# Designing a minibinder against a MarR family regulator

The target is a DNA-binding transcriptional regulator of the MarR family, from Lachnospiraceae. The binding site is largely helical and mixes nonpolar side chains with charged ones. The binder has 68 residues and three helices.

Target sequence: MEPDLKSMVHDNRKISIQLECLTTKELGAQGFTTAQAYVLLYILEHPDGTFLTDIHQELGVSMASLSSILKRLKSAGYVRTEQCPGDDRRKLLFGTDKGENAWDFLQQAITRSCSQVFDGFSAPEISELDRMQKKMLFNLSKYAQNQQQEVL

Starting binder: MPPIRKLTKEERRAALAEFFRARREAREAAKEVEASGDESEEGYLVKMEYYQYSSFLGLFLALWRAAS

The predicted pose of the binder on its target:
Amino acid sequence: MEPDLKSMVHDNRKISIQLECLTTKELGAQGFTTAQAYVLLYILEHPDGTFLTDIHQELGVSMASLSSILKRLKSAGYVRTEQCPGDDRRKLLFGTDKGENAWDFLQQAITRSCSQVFDGFSAPEISELDRMQKKMLFNLSKYAQNQQQEVL
Amino acid sequence: MPPIRKLTKEERRAALAEFFRARREAREAAKEVEASGDESEEGYLVKMEYYQYSSFLGLFLALWRAAS
């Protein structure tokens, strides 16, 4: 009995899309979009502050979207700004105490989303799946021109 | 489900730092592929690697690996 490789590739794409959808809904129940969570977590990773332009460059979020995201994060009390010493045009962005405390529910939302997908899997099974997916990615890098299709 | 180990704040910060560092490297590689016009398999894989870091799945894997 031959495995259906096209179905397996299609299923990988569906899994990724549906996991993102589930995670978006879990975050939405907490009042967050995925973009807002990413931006907040990036800011929290920089306890000494970061600039709007750094977030734009590092995360690839447009300046217009960032302005909207930051307005919401600031109004919700997760992020604050300080005037950059010696540069009136730039403001430093920091996480607040409320932002730091949001780690737990953001982590829980991510974990709940992924736990549903990996329900019934052991840690060795997850590691093996990861290894097998990495092997597929390596093979695609060697042969993608002969199999040209959008893998996603 | 039994808990994926709850990370300390220090562990979470370290996992995020590694995730964003790896994401930045993948993005820079993808930008070089785009700038050079490389449409080879290697260029495709580089861009796909960056795409993985653009989703919560990539972030989850970084946090989960730190917990395991």
């Amino acid at each position: 009995m031959e495995p259906d490789l096209k179905s397996m590739v299609h299923d990988n794409r569906k899994i990724s899309i549906q996991l993102e959808c589930l995670t978006t809904k879990e975050l939405g129940a907490q009042g967050f979009t995925t973009a807002q969570a990413y931006v907040l977590l990036y800011i929290l990773e920089h306890p000494d502050g970061t600039f709007l332009t750094d977030i734009h460059q590092e995360l690839g979020v447009s300046m217009a979207s960032l302005s909207s995201i930051l307005k919401r994060l600031k109004s919700a009390g997760y992020v604050r700004t300080e005037q950059c010493p010696g540069d009136d045009r730039r403001k430093l962005l920091f996480g607040t105490d409320k932002g730091e405390n949001a780690w737990d529910f953001l982590q829980q939302a991510i974990t709940r989303s992924c736990s549903q997908v990996f329900d019934g899997f052991s840690a060795p099974e997850i590691s093996e799946l990861d290894r097998m997916q990495k092997k597929m990615l390596f093979n695609l890098s060697k042969y993608a021109q002969n199999q040209q299709q959008e893998v996603l | 489900m039994p808990p994926i180990r709850k990370l300390t704040k220090e562990e979470r910060r370290a996992a995020l730092a590694e995730f964003f560092r790896a994401r930045r490297e993948a993005r820079e590689a993808a930008k070089e592929v785009e700038a050079s016009g490389d449409e080879s398999e290697e260029g495709y894989l580089v861009k796909m690697e960056y795409y993985q870091y653009s989703s919560f799945l990539g972030l989850f894997l970084a946090l989960w690996r730190a917990a395991s």

All structures and outcomes here are predictions, with no measured affinities behind them.

At the start, binder helix 1 lies against target L41, Y42, L59 and W103, while helix 2 touches target L137 and S141. In helix 3, binder F56 sits among target T23, L27, T34, A37, Y38 and I110. Each variant is made from the template, the best design so far, and compared with it.

## Helix ends and the arginines of helix 1

The variant S54I leaves computed binding about level. Serine and isoleucine alike only graze target Y38 from the end of helix 2, so the added nonpolar bulk seems to find little to cover.

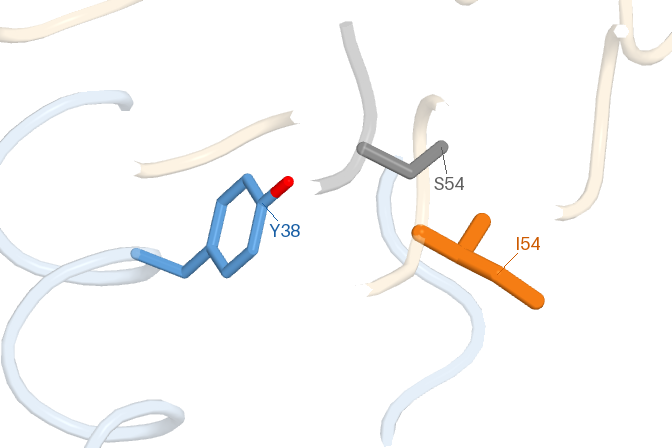
S54I beside target Y38, with the old side chain gray, the new one orange and target residues blue. Here and below, any dashes link polar atoms that lie close in one sampled model; the description keeps to bonds found in a majority of the models.

M48I with S68Q has a neutral predicted effect. In the template, M48 of helix 2 rests on target L137, and the terminal S68 has no lasting partner. The variant cannot be placed reliably, so its contacts offer no explanation.

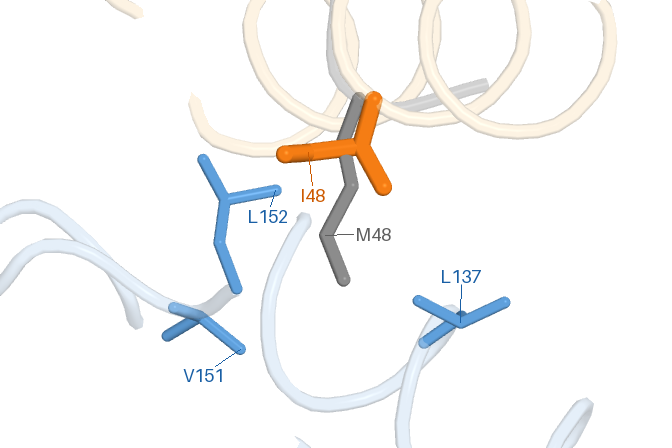
M48I near target L137, V151 and L152, with the variant overlaid on the earlier pose.

L7R with R23D is predicted to destabilize the complex. Binder L7, in the N-terminal loop, only brushes target Q107, but R23 in helix 1 hydrogen-bonds to the backbone of target E58 and L59. Aspartate cannot donate those bonds and might be repelled by E58. That explanation is tentative, since the new pose is uncertain and the edits come together.

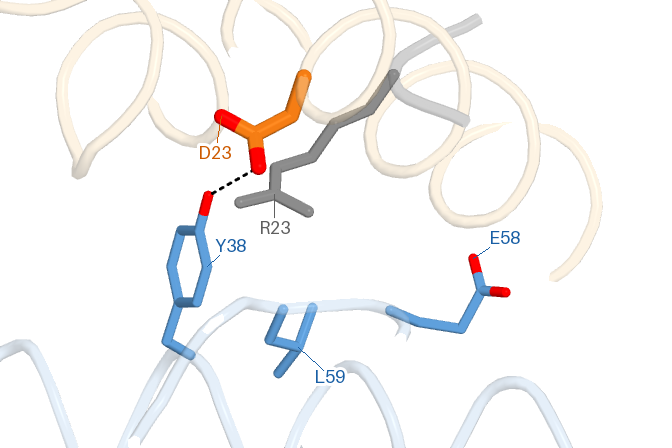
R23D with target Y38, E58 and L59.

For K6Q with R27T, computed binding hardly moves. Q6 in the loop makes slight contact with target D104. In helix 1, threonine gives up the arginine's salt bridge to target E58 and its hydrogen bond to the Q57 backbone, which suggests these are dispensable here.

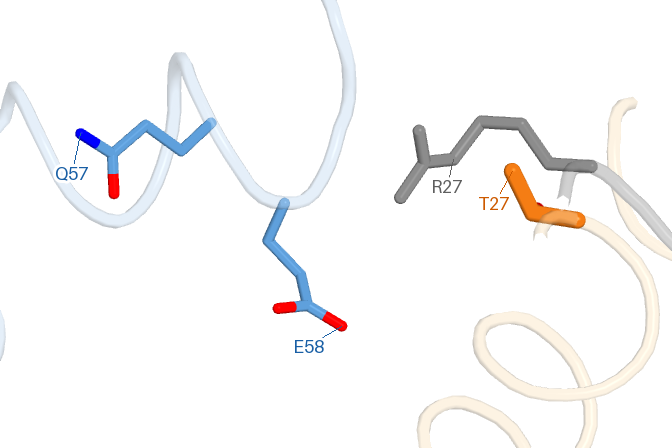
R27T with target Q57 and E58.

W64Y has no clear predicted effect on this template. The tryptophan in helix 3 lies against target I126, but the variant's pose is too uncertain to say what tyrosine does.

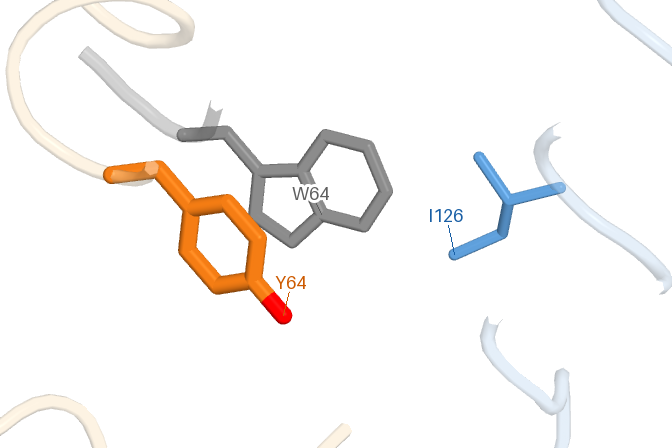
W64Y beside target I126.

## Nonpolar contacts and the N-terminal loop

F19M is predicted neither to stabilize nor to destabilize the complex. The helix 1 phenylalanine leans on target Y38, and the more flexible methionine does not hold that contact. Gains elsewhere, including binder L7 against target W103, may compensate.

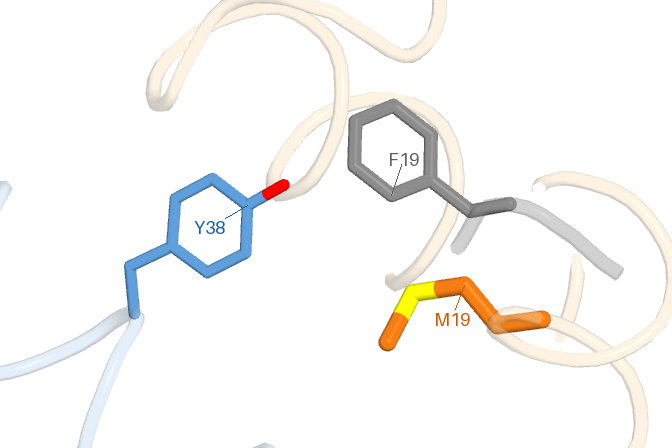
F19M beside target Y38.

With L45Y, computed binding stays about the same. The helix 2 leucine touches target S141, whereas tyrosine finds no consistent partner, so this contact appears to contribute little.

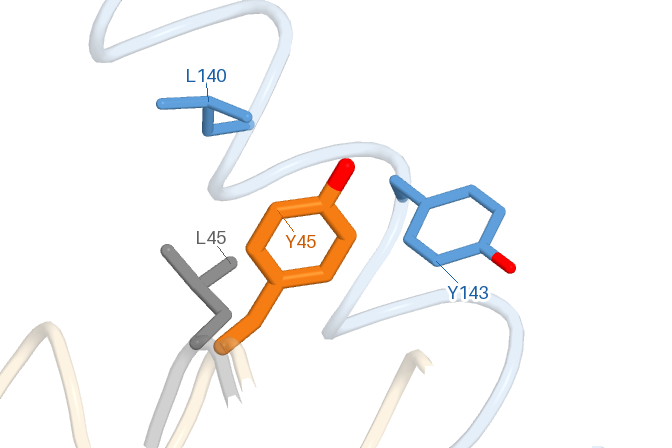
L45Y near target L140 and Y143, with the old binder overlaid on the new pose.

The predicted effect of F19Y is neutral. Tyrosine keeps the ring contact with target Y38 and adds a hydrogen bond to it. A new hydrogen bond often just replaces one to water, which may be why it brings no benefit.

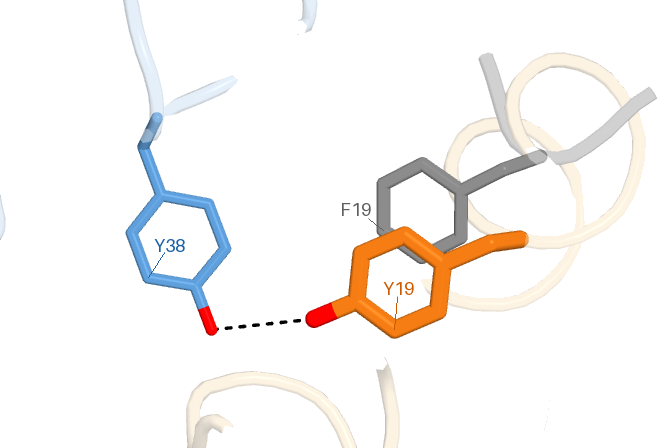
F19Y beside target Y38.

K6R makes little difference to computed binding. The charge is conserved, and neither side chain engages the target consistently from this loop.

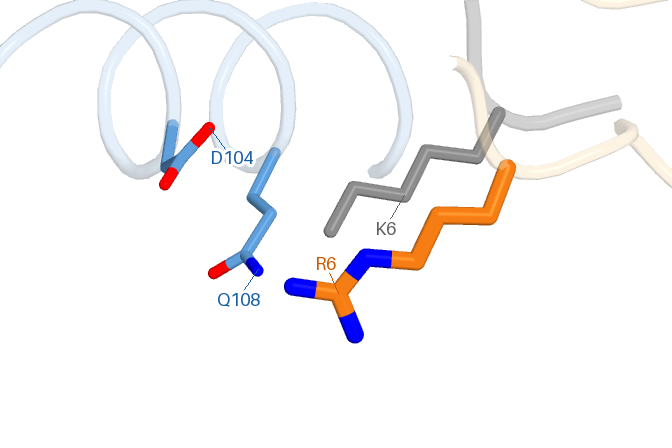
K6R near target D104 and Q108.

F60L also comes out even in predicted effect. From helix 3, phenylalanine spans target I110, T111 and C114, while the smaller leucine keeps only I110. A smaller nonpolar side chain appears to suffice.

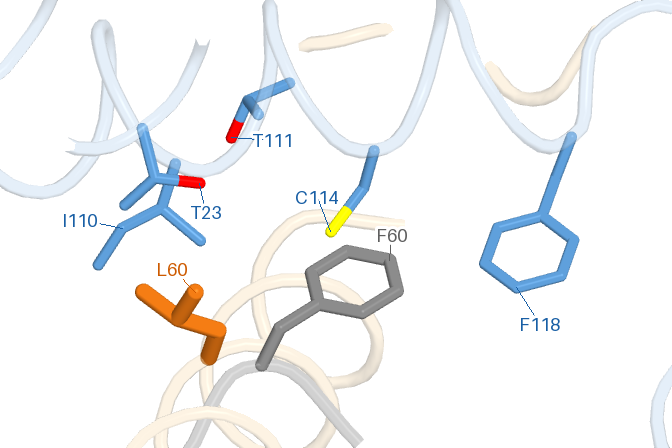
F60L among target T23, I110, T111, C114 and F118.

Computed binding holds steady with I4L. These isomers both reach target T111 from the loop, and the other contacts are unchanged. The starting design is still the template.

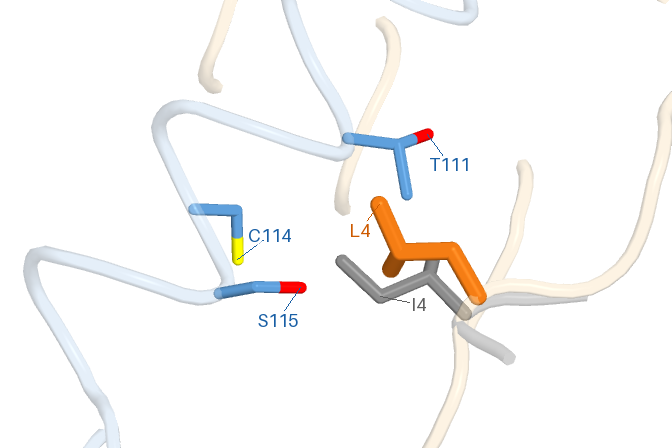
I4L with target T111, C114 and S115.

## The target-facing sides of helices 2 and 3

M48F has a positive predicted effect and becomes the template. Methionine touched target L137, yet phenylalanine has no persistent contact in this model. The binder shifts, losing the contact of its W64 with target I126 and the salt bridge from its R65 to target D130. The rigid ring may favor a different seating, but the contacts do not explain the gain.

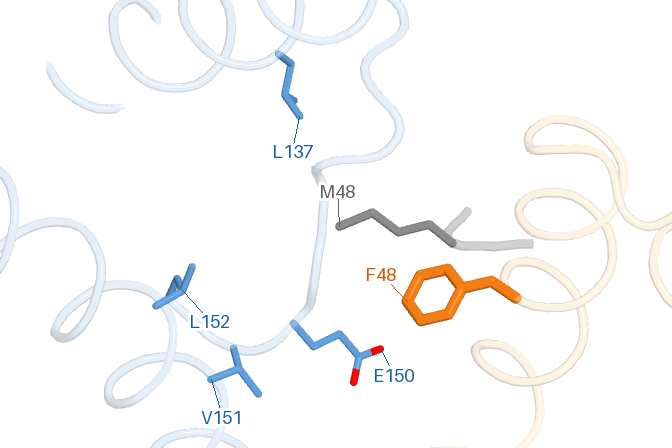
M48F with target L137, E150, V151 and L152.

W64Y, now made alongside F48, sends computed binding sharply up and is carried forward. In this template tryptophan lies against target C114, while tyrosine reaches I126. The pose shifts again, bringing binder M1 to target S115 and I126, and binder E41 to target L5. The smaller ring may suit the arrangement that F48 favors. Since this edit was neutral earlier, its value seems to depend on the rest of the binder.

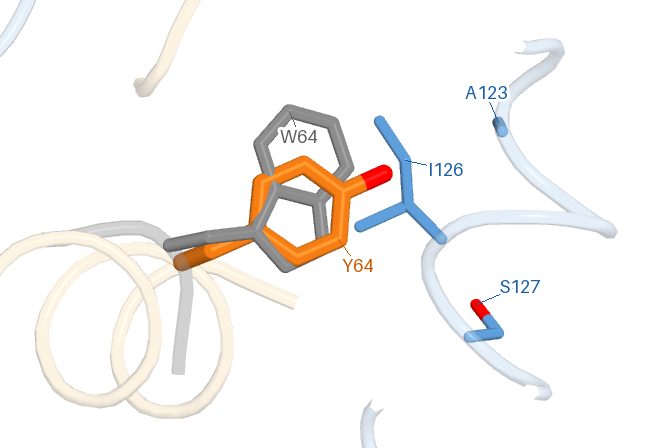
W64Y with target A123, I126 and S127, the old binder overlaid on the new pose.

K47L with E49L is predicted to stabilize the complex, and both edits join the template. These helix 2 positions keep their partners: 47 meets target V9, and 49 meets target M136 and L140. All those partners are nonpolar, so leucine probably covers them without the cost of stripping water from a charge. Binder R65 also no longer sits close to the like charge of target K134. Neither edit can be credited alone.

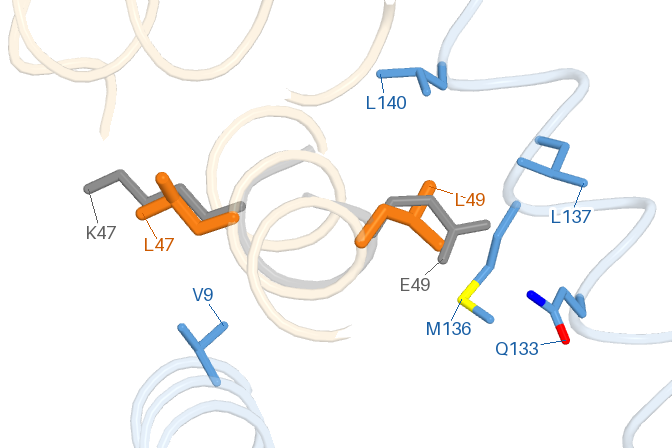
K47L and E49L with target V9, Q133, M136, L137 and L140.

Q52L leaves computed binding essentially unchanged. Further along helix 2, glutamine skims target N12 and Q133, and leucine skims N12 and M136. The position may be too lightly engaged for a nonpolar side chain to help.

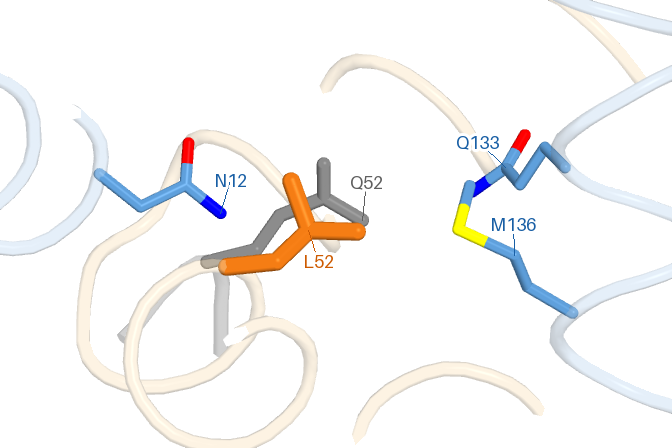
Q52L with target N12, Q133 and M136.

## Around target L140 and F118

The predicted effect of A26L with E32K, both in helix 1, is negligible. Alanine fits against target L140, while leucine only grazes L137 and L140. Lysine drops the glutamate's faint contact with target Y143. Together, added bulk and reversed charge yield no closer fit at these positions.

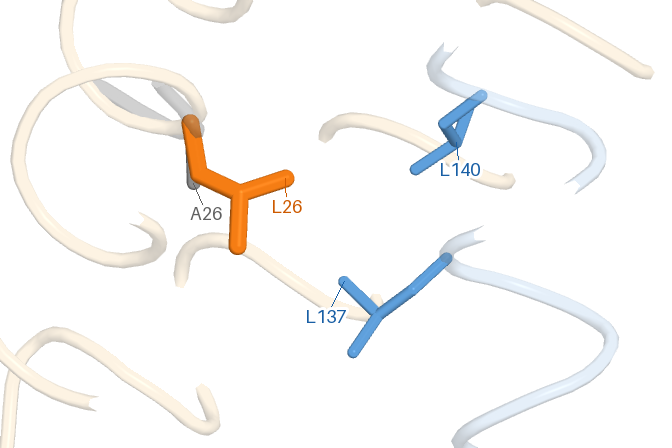
A26L with target L137 and L140.

A26L with Q52M keeps computed binding near the template's. L26 now rests on target L137 in place of L140, and M52 settles against target Q133. Binder E18 gains a salt bridge to target K134, but binder L61 loses Q133, so gains and losses may cancel.

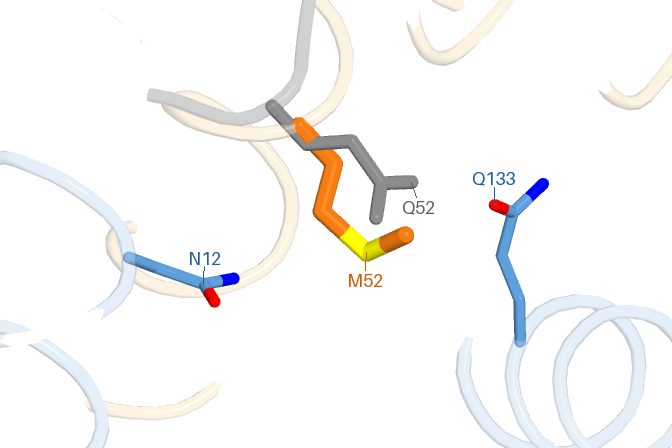
Q52M with target N12 and Q133.

E25Q has a neutral predicted effect. Glutamine in helix 1 retains the contact with target L140 and also touches S141, suggesting that the negative charge matters little here.

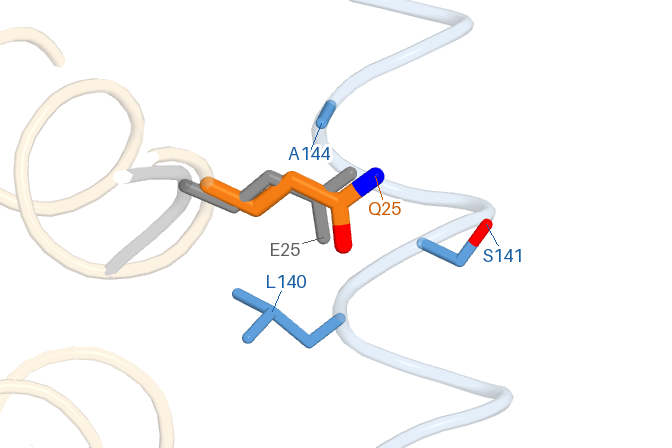
E25Q with target L140, S141 and A144.

With L57A, computed binding goes neither up nor down appreciably. The helix 3 leucine lies against target L19 and F118, whereas alanine only brushes L19 and C114. Binder S55 picks up L19, which may partly make up for the missing bulk.

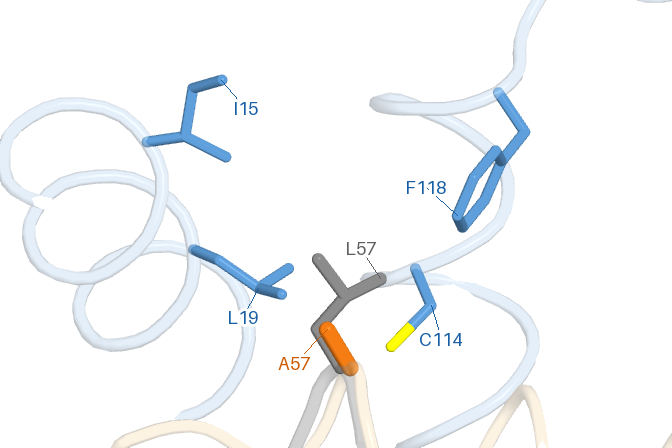
L57A with target I15, L19, C114 and F118.

## The whole interface

The best design carries K47L, M48F, E49L and W64Y. Its computed binding is far above that of the start, and its interface is modelled with confidence.

Final binder: MPPIRKLTKEERRAALAEFFRARREAREAAKEVEASGDESEEGYLVLFLYYQYSSFLGLFLALYRAAS

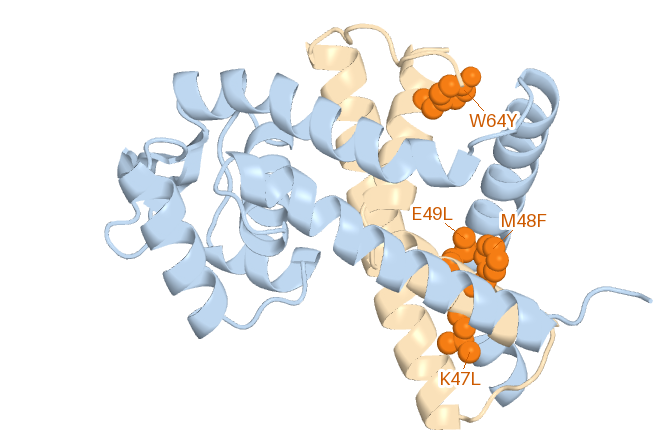
The final complex, with the target pale blue, the binder pale orange and side chains that differ from the start as orange spheres.

The predictions favor a nonpolar face on binder helix 2. Leucines at 47 and 49, tested as a pair, cover target V9, M136 and L140. Position 48 favors phenylalanine, which in the final model lies against target M8, N12 and M136. With F48 present, position 64 favors tyrosine, beside target I126, over tryptophan.

The model also rests on binder L16 and F20 around target L41, Y51 by target V9, N12 and R13, and F56 among target T23, A37, Y38, L41 and I110. None of these was edited, so their need for bulky, largely nonpolar side chains is inferred from contacts alone. Binder positions 19, 57 and 60 tolerate the substitutions tried, and extra nonpolar bulk at 26, 52 or 54 brings no predicted gain.

At the polar edge, binder arginines pair with target E58, E100 and D130. The predictions favor avoiding charged side chains against the target's nonpolar patches and, more tentatively, avoiding an acid at binder position 23, near target E58.